The target was a PemK-like protein from Planctomycetota.

Target sequence: MTNYNFGEILLLKFPYSDGKGDAKRPVVVLAQTDLEDIVTAKVTSMEQRGEYDIAIDAWKDVGLLYPSVVRIDKLATLSKQRVEKRFGTLVGSYKPEIISRIKQLFKIEK

Starting minibinder sequence: MRKFEYFLQLAKKNPEAAIKELKRFHRNSLIIFKNLGKSEEDIKEFKRMGKKMLKELKEFIKNM

Folding the sequences together gives this model.
Amino acid sequence: MTNYNFGEILLLKFPYSDGKGDAKRPVVVLAQTDLEDIVTAKVTSMEQRGEYDIAIDAWKDVGLLYPSVVRIDKLATLSKQRVEKRFGTLVGSYKPEIISRIKQLFKIEK
Amino acid sequence: MRKFEYFLQLAKKNPEAAIKELKRFHRNSLIIFKNLGKSEEDIKEFKRMGKKMLKELKEFIKNM
Repeated sequence: MTNYNFGEILLLKFPYSDGKGDAKRPVVVLAQTDLEDIVTAKVTSMEQRGEYDIAIDAWKDVGLLYPSVVRIDKLATLSKQRVEKRFGTLVGSYKPEIISRIKQLFKIEK
Repeated sequence: MRKFEYFLQLAKKNPEAAIKELKRFHRNSLIIFKNLGKSEEDIKEFKRMGKKMLKELKEFIKNM
């Protein structure tokens, strides 16, 4: 069974409703369940930046095509079967920043 | 900007969705913290804070 670590950037496939092909969307892994699921945050290249977005400064190094952000208020539990490709991994300094953003949504100061 | 504001704004449009999204976000966040090896004490506090925020959201909805 394939394991995914905190900070890995993945390309997930999402079938179109008409059954003709897949949308491809990047995510960052934040957790793995004991089952076939991973907890992810959305990665996007859109220019509008929300309060809970974290910039991926070295986006080329992790295999992204465009300057991108991790959107912390967009968490999802998704199946590992959606994984099409494994890109790079965020450097470890992102871990405390991501945790801090999650805590901020729950009014946790420390 | 208040961190809770996202759920309050959603509640103004759809109270049931706001409650569902808060619960879902908290559940996903709890999984993340458990995977990171947070202590039982930290997990208990996070659960308590989730319950507190849910009560606050429900009270906000009641008073709209």

Every structure and binding change here was predicted by a computational model, and none was measured.

## Design 1: Phe25Gln

Our model estimated that Phe25Gln, in the binder's second helix, diminished binding. The phenylalanine had rested against the target's Asp73, Leu75, Leu105 and Phe106, a mostly greasy patch. With glutamine there, the binder could not be placed reliably. A polar amide was probably a poor match for that surface, and the starting design remained the baseline.

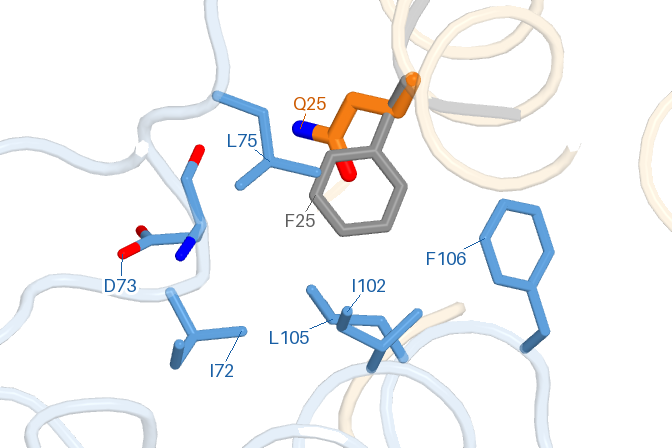
Phe25Gln overlaid on the earlier pose, with the old side chain in gray, the new one in orange, and target residues including Leu75, Leu105 and Phe106 in blue. Here and below, any dashes link polar atoms that lie close in one sampled model; a bond that most other predictions lack is treated as absent in the text.

## Design 2: Glu56Trp

What Glu56Trp did, basically, was reduce predicted binding. This glutamate in the binder's third helix had formed a salt bridge with the target's Lys107. Tryptophan removed the negative charge and added a bulky ring. Either could have hurt, but the modelled complex was too uncertain to say which.

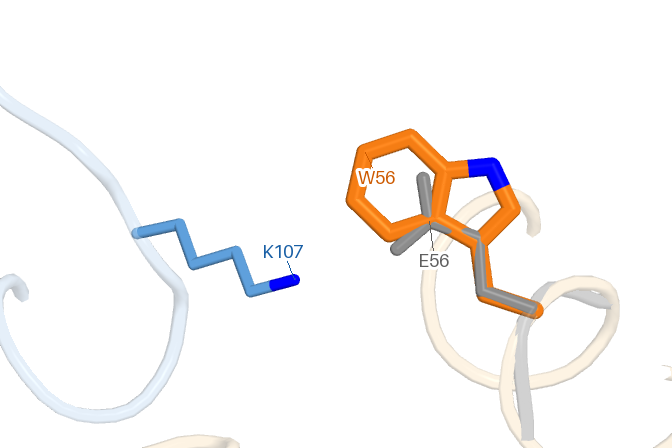
Glu56Trp overlaid on the earlier pose, beside the target's Lys107.

## Design 3: Lys38Ala

The predicted effect of Lys38Ala was that binding got much stronger. The lysine sat in the loop between the binder's second and third helices, close to the target's Lys103. Like charges repel, so removing one plausibly explained the gain, especially as the alanine only grazed the target's Ile99.

Nearby contacts shifted too. The binder's Ile32 reached target Leu75, its Phe33 met target Ile99, and its Asn35 hydrogen-bonded to the backbone of target Leu30, although its Arg24 lost a hydrogen bond to the backbone of target Leu75. This design became the baseline.

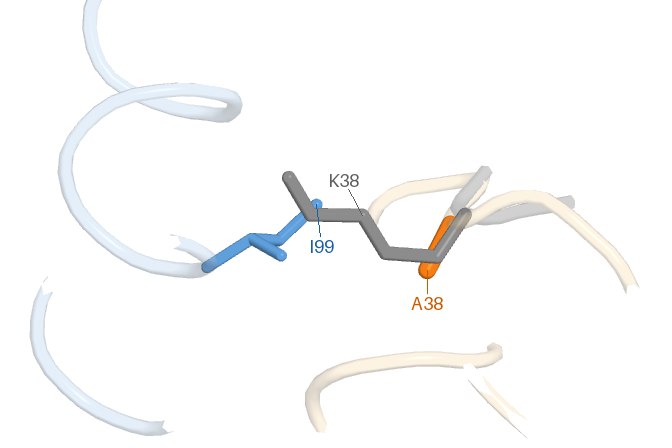
Lys38Ala near the target's Ile99, with the old binder overlaid on the new pose.

## Design 4: Ile32Arg

Introducing Ile32Arg brought a steep decline in predicted binding. From the binder's second helix, the isoleucine had nestled among the target's Leu30, Val39, Leu75 and Ile102. The arginine version had no dependable bound structure, probably because a long, charged side chain is costly to bury among hydrophobic neighbors.

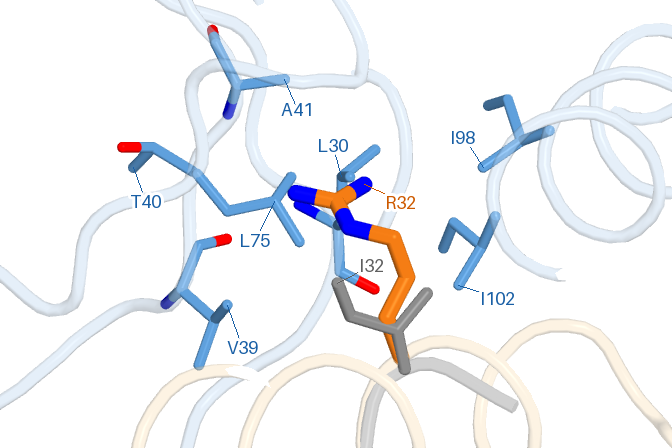
Ile32Arg overlaid on the earlier pose, among target residues including Leu30, Val39, Leu75 and Ile102.

## Design 5: Lys3Val

The model estimated that Lys3Val, in the binder's first helix, sharply diminished binding. Lysine had leaned on the target's Leu105 and hydrogen-bonded to the backbone of its Asp73. Valine kept the Leu105 contact, but its short hydrocarbon side chain could not supply the bond. The binder's Phe4, Met53 and Glu56 also came away from target Ile108, suggesting that the lysine helped position more than its own helix.

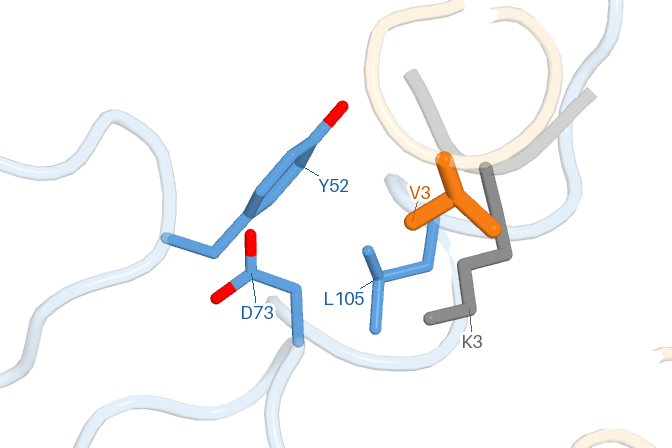
Lys3Val with the target's Tyr52, Asp73 and Leu105.

## Design 6: Met1His

What Met1His did, in essence, was leave predicted binding about where it was. At the binder's N-terminus, methionine had only brushed the target's Glu51, Tyr52 and Asp73. The histidine used its backbone to hydrogen-bond with Tyr52, but the binder's Phe4, Lys52 and Met53 lost touch with target Ile108. Gains and losses may have cancelled, and the edit was not kept.

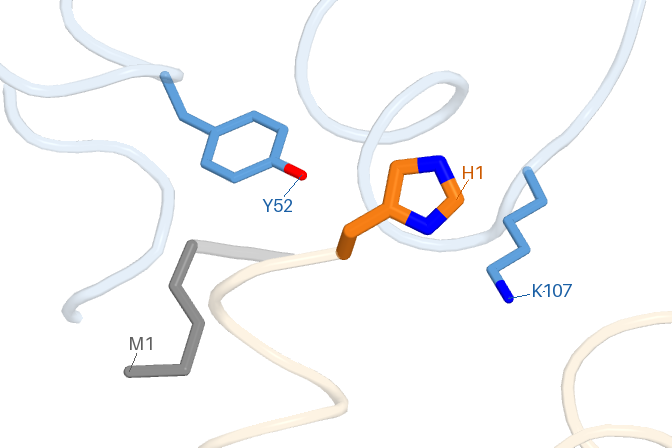
Met1His with the target's Tyr52 and Lys107, the old binder overlaid on the new pose.

## Design 7: Phe25Ile

The expected effect of Phe25Ile was that binding got stronger. Where the ring had touched the target's Asp73, Leu75, Leu105 and Phe106, isoleucine kept just Phe106 in this structure. Elsewhere, the backbone of the binder's Lys3 gained a hydrogen bond to target Tyr52.

The thinner local packing did not explain the improvement. Taken with the glutamine result, though, it suggested that this position needed a hydrophobic side chain but not an aromatic one. Phe25Ile joined Lys38Ala in the baseline.

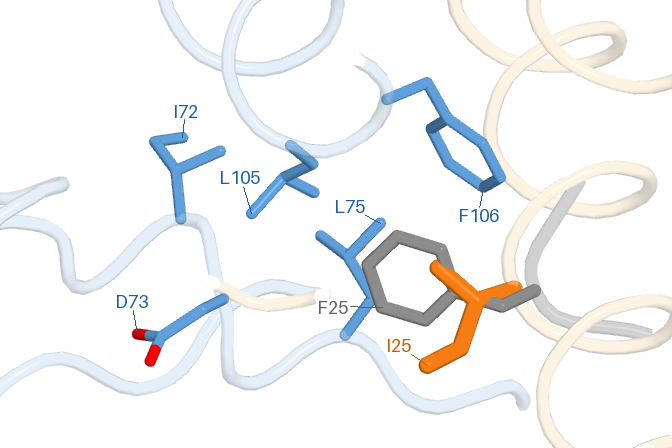
Phe25Ile with the target's Ile72, Asp73, Leu75, Leu105 and Phe106.

## Design 8: Met53Val

With Met53Val came a large drop in predicted binding. Both side chains, in the binder's third helix, touched the target's Phe106 and Ile108. The losses lay farther off: binder Arg2 left target Lys110, and binder Lys3 lost its contact with target Leu105 and its bond to the backbone of target Asp73. Valine is shorter than methionine and less comfortable in a helix, so it may have changed how the binder sat.

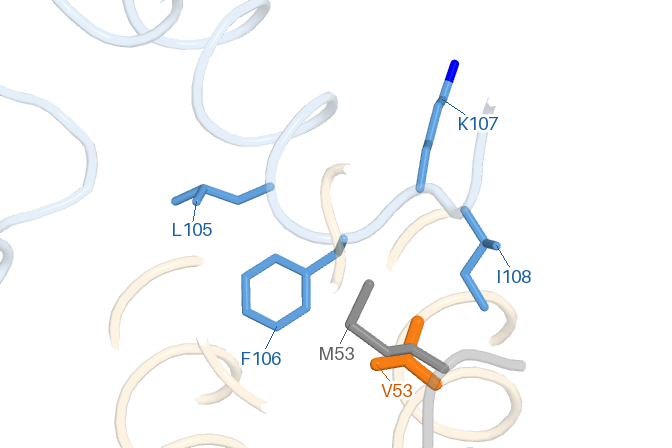
Met53Val with the target's Leu105, Phe106, Lys107 and Ile108.

## Design 9: Ile32Val

By our model's estimate, Ile32Val greatly weakened binding. Valine, one carbon smaller, still met the target's Leu30, Val39 and Ile102 but no longer reached its Leu75. A new salt bridge between binder Lys3 and target Asp73 was not enough to compensate. Since arginine had also fared badly here, this pocket seemed to care about both greasiness and size.

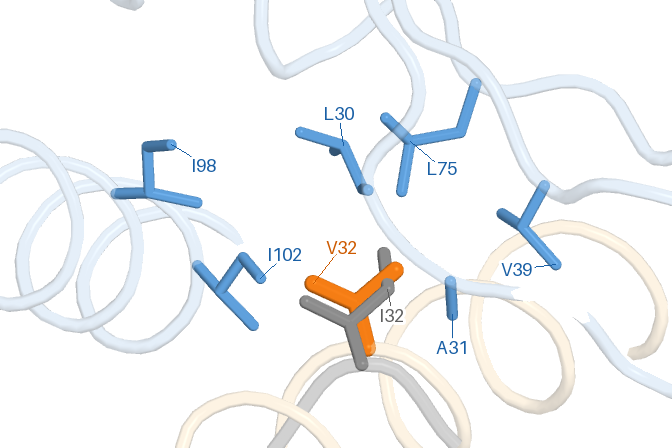
Ile32Val among target residues including Leu30, Val39, Leu75 and Ile102.

## Design 10: Arg24Phe

Basically, Arg24Phe cut predicted binding by a wide margin. The arginine, in the binder's second helix, had only skimmed the target's Leu75, Ala76 and Thr77, while phenylalanine settled against Ala76 and Thr77. However, the binder's Arg2, Ile31 and Met49 lost the target's Lys110, Thr33 and Lys107, respectively. Accommodating the ring on this strand may have disturbed the fit elsewhere.

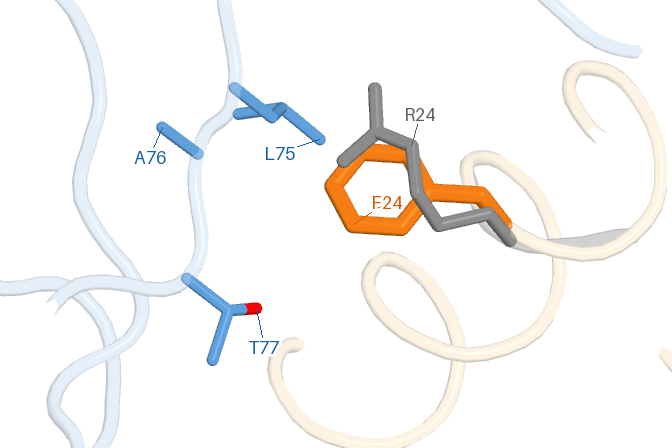
Arg24Phe beside the target's Leu75, Ala76 and Thr77.

## Design 11: His26Asn

The computed effect of His26Asn was that binding got much weaker. Histidine, also in the binder's second helix, had lain against the target's Phe106, which asparagine hardly reached. The backbone hydrogen bond from binder Lys3 to target Tyr52 disappeared as well. Asparagine can mimic some of histidine's hydrogen bonding, but the ring's broad surface was probably what mattered here.

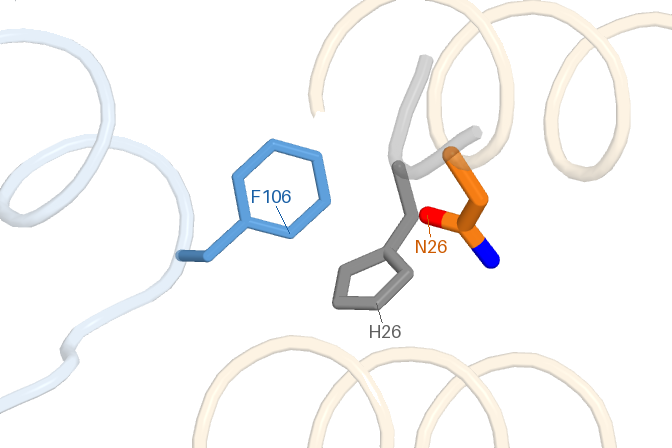
His26Asn beside the target's Phe106.

## Design 12: Phe46Leu

Introducing Phe46Leu gave an improvement in predicted binding. From the binder's third helix, leucine kept the phenylalanine's contacts with the target's Ile102 and Phe106 and added Ile108. The binder's Lys3 also gained packing against target Tyr52 and a salt bridge with target Asp73, while some contacts, such as binder Leu22 with target Phe106, faded.

A smaller, more adaptable hydrophobic side chain may have let the helix sit more snugly. The baseline now carried Lys38Ala, Phe25Ile and Phe46Leu.

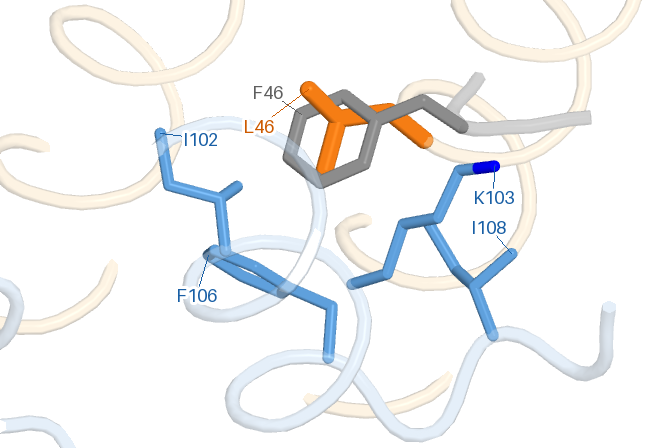
Phe46Leu with the target's Ile102, Lys103, Phe106 and Ile108.

## Design 13: Ser29Asp

Our model estimated that Ser29Asp severely diminished binding. The small serine in the binder's second helix had fitted against the target's Ile102, and no convincing complex emerged with aspartate. A carboxylate pressed onto that hydrophobic surface would likely have to shed its water with little in return.

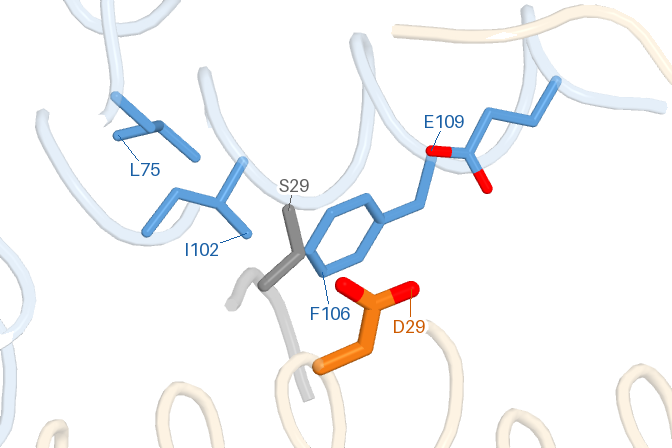
Ser29Asp with the target's Leu75, Ile102, Phe106 and Glu109.

## Design 14: Phe33His

What Phe33His did was reduce predicted binding substantially. One turn farther along the same binder helix, phenylalanine had covered the target's Ile99 and Ile102. Histidine left the model unsure how the proteins met. Its ring is smaller and more polar, and presumably made a poor partner for isoleucines.

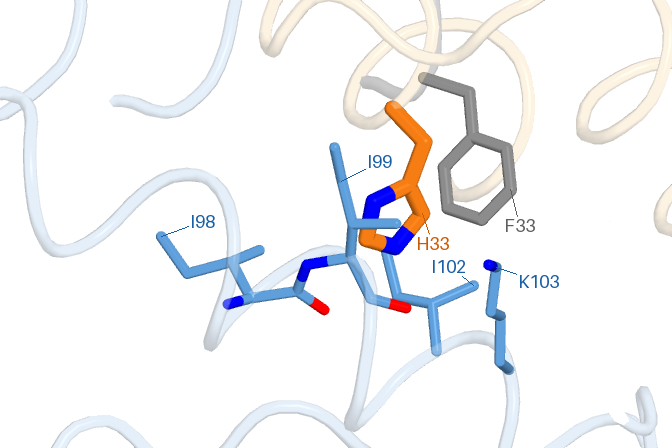
Phe33His overlaid on the earlier pose, with the target's Ile98, Ile99, Ile102 and Lys103.

## Design 15: Asp42Tyr

The modelled effect of Asp42Tyr was that binding got far weaker. The aspartate, in the binder's third helix, had rested against the target's Lys103 and formed a salt bridge with it. The tyrosine version yielded no trustworthy arrangement, but losing that charge pair was a plausible cause. This fitted with Lys38Ala, which had removed a positive charge near the same target lysine.

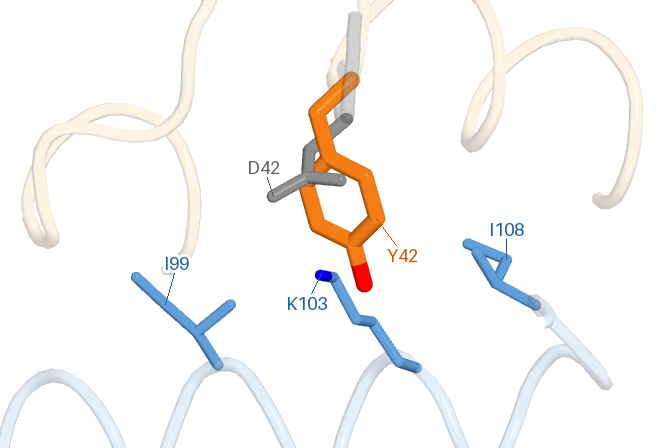
Asp42Tyr overlaid on the earlier pose, with the target's Ile99, Lys103 and Ile108.

## Design 16: Leu22Lys

Putting in Leu22Lys produced a large decline in predicted binding. The leucine, in the binder's second helix, had only a glancing contact with target Phe106, and lysine made no consistent contact at all, so direct interactions explained little. Elsewhere, binder Ile25 lost target Leu105, and binder Ser29 traded target Ile102 for Phe106. The leucine may have supported the binder's own fold, keeping those residues in place.

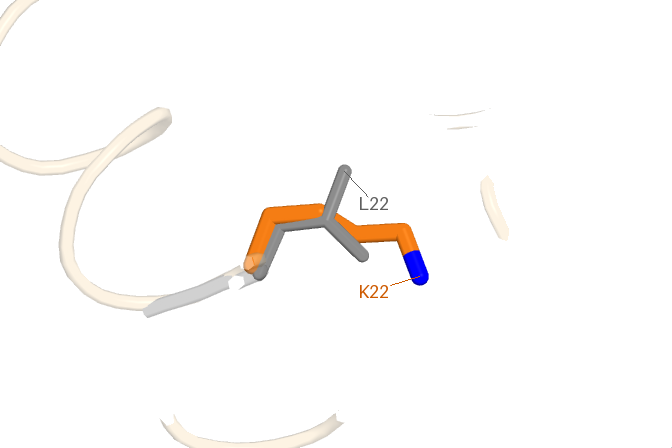
Leu22Lys with the old binder overlaid on the new pose and no target residue near enough to draw.

## The final design

The best design overall combined Phe25Ile, Lys38Ala and Phe46Leu. It was predicted to bind far better than the start, with a confidently modelled interface.

Final sequence: MRKFEYFLQLAKKNPEAAIKELKRIHRNSLIIFKNLGASEEDIKELKRMGKKMLKELKEFIKNM

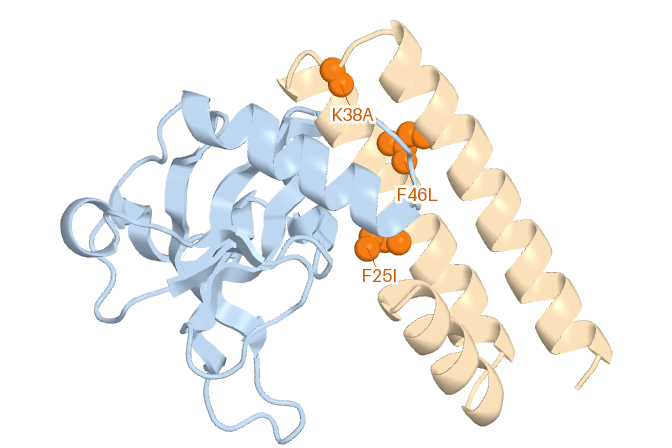
The whole final complex, with the target in pale blue, the binder in pale orange and side chains that differ from the start as orange spheres.

The predictions favored a closely fitted hydrophobic face over the target's Leu30, Val39 and Leu75 and the helix bearing its Ile99, Ile102, Leu105 and Phe106. On the binder, that meant isoleucine at 25 and 32, phenylalanine at 33, leucine at 46 and methionine at 53, with a histidine ring at 26 and a small, uncharged serine at 29. Size preferences were local: smaller hydrophobic side chains helped at 25 and 46, while valine was costly at 32 and 53.

Around that face, the predictions favored complementary charges, with binder Lys3 by target Asp73, binder Asp42 by target Lys103 and, at least in the starting design, binder Glu56 by target Lys107. The binder's Asn28 and Asn35 added hydrogen bonds and its Ile31 and Leu36 added packing, though no edit tested them. The choices to avoid on the binder were polar or charged replacements at 25, 29, 32 and 33, a positive charge at 38, and casual changes where the target was scarcely touched, such as lysine at 22 or phenylalanine at 24.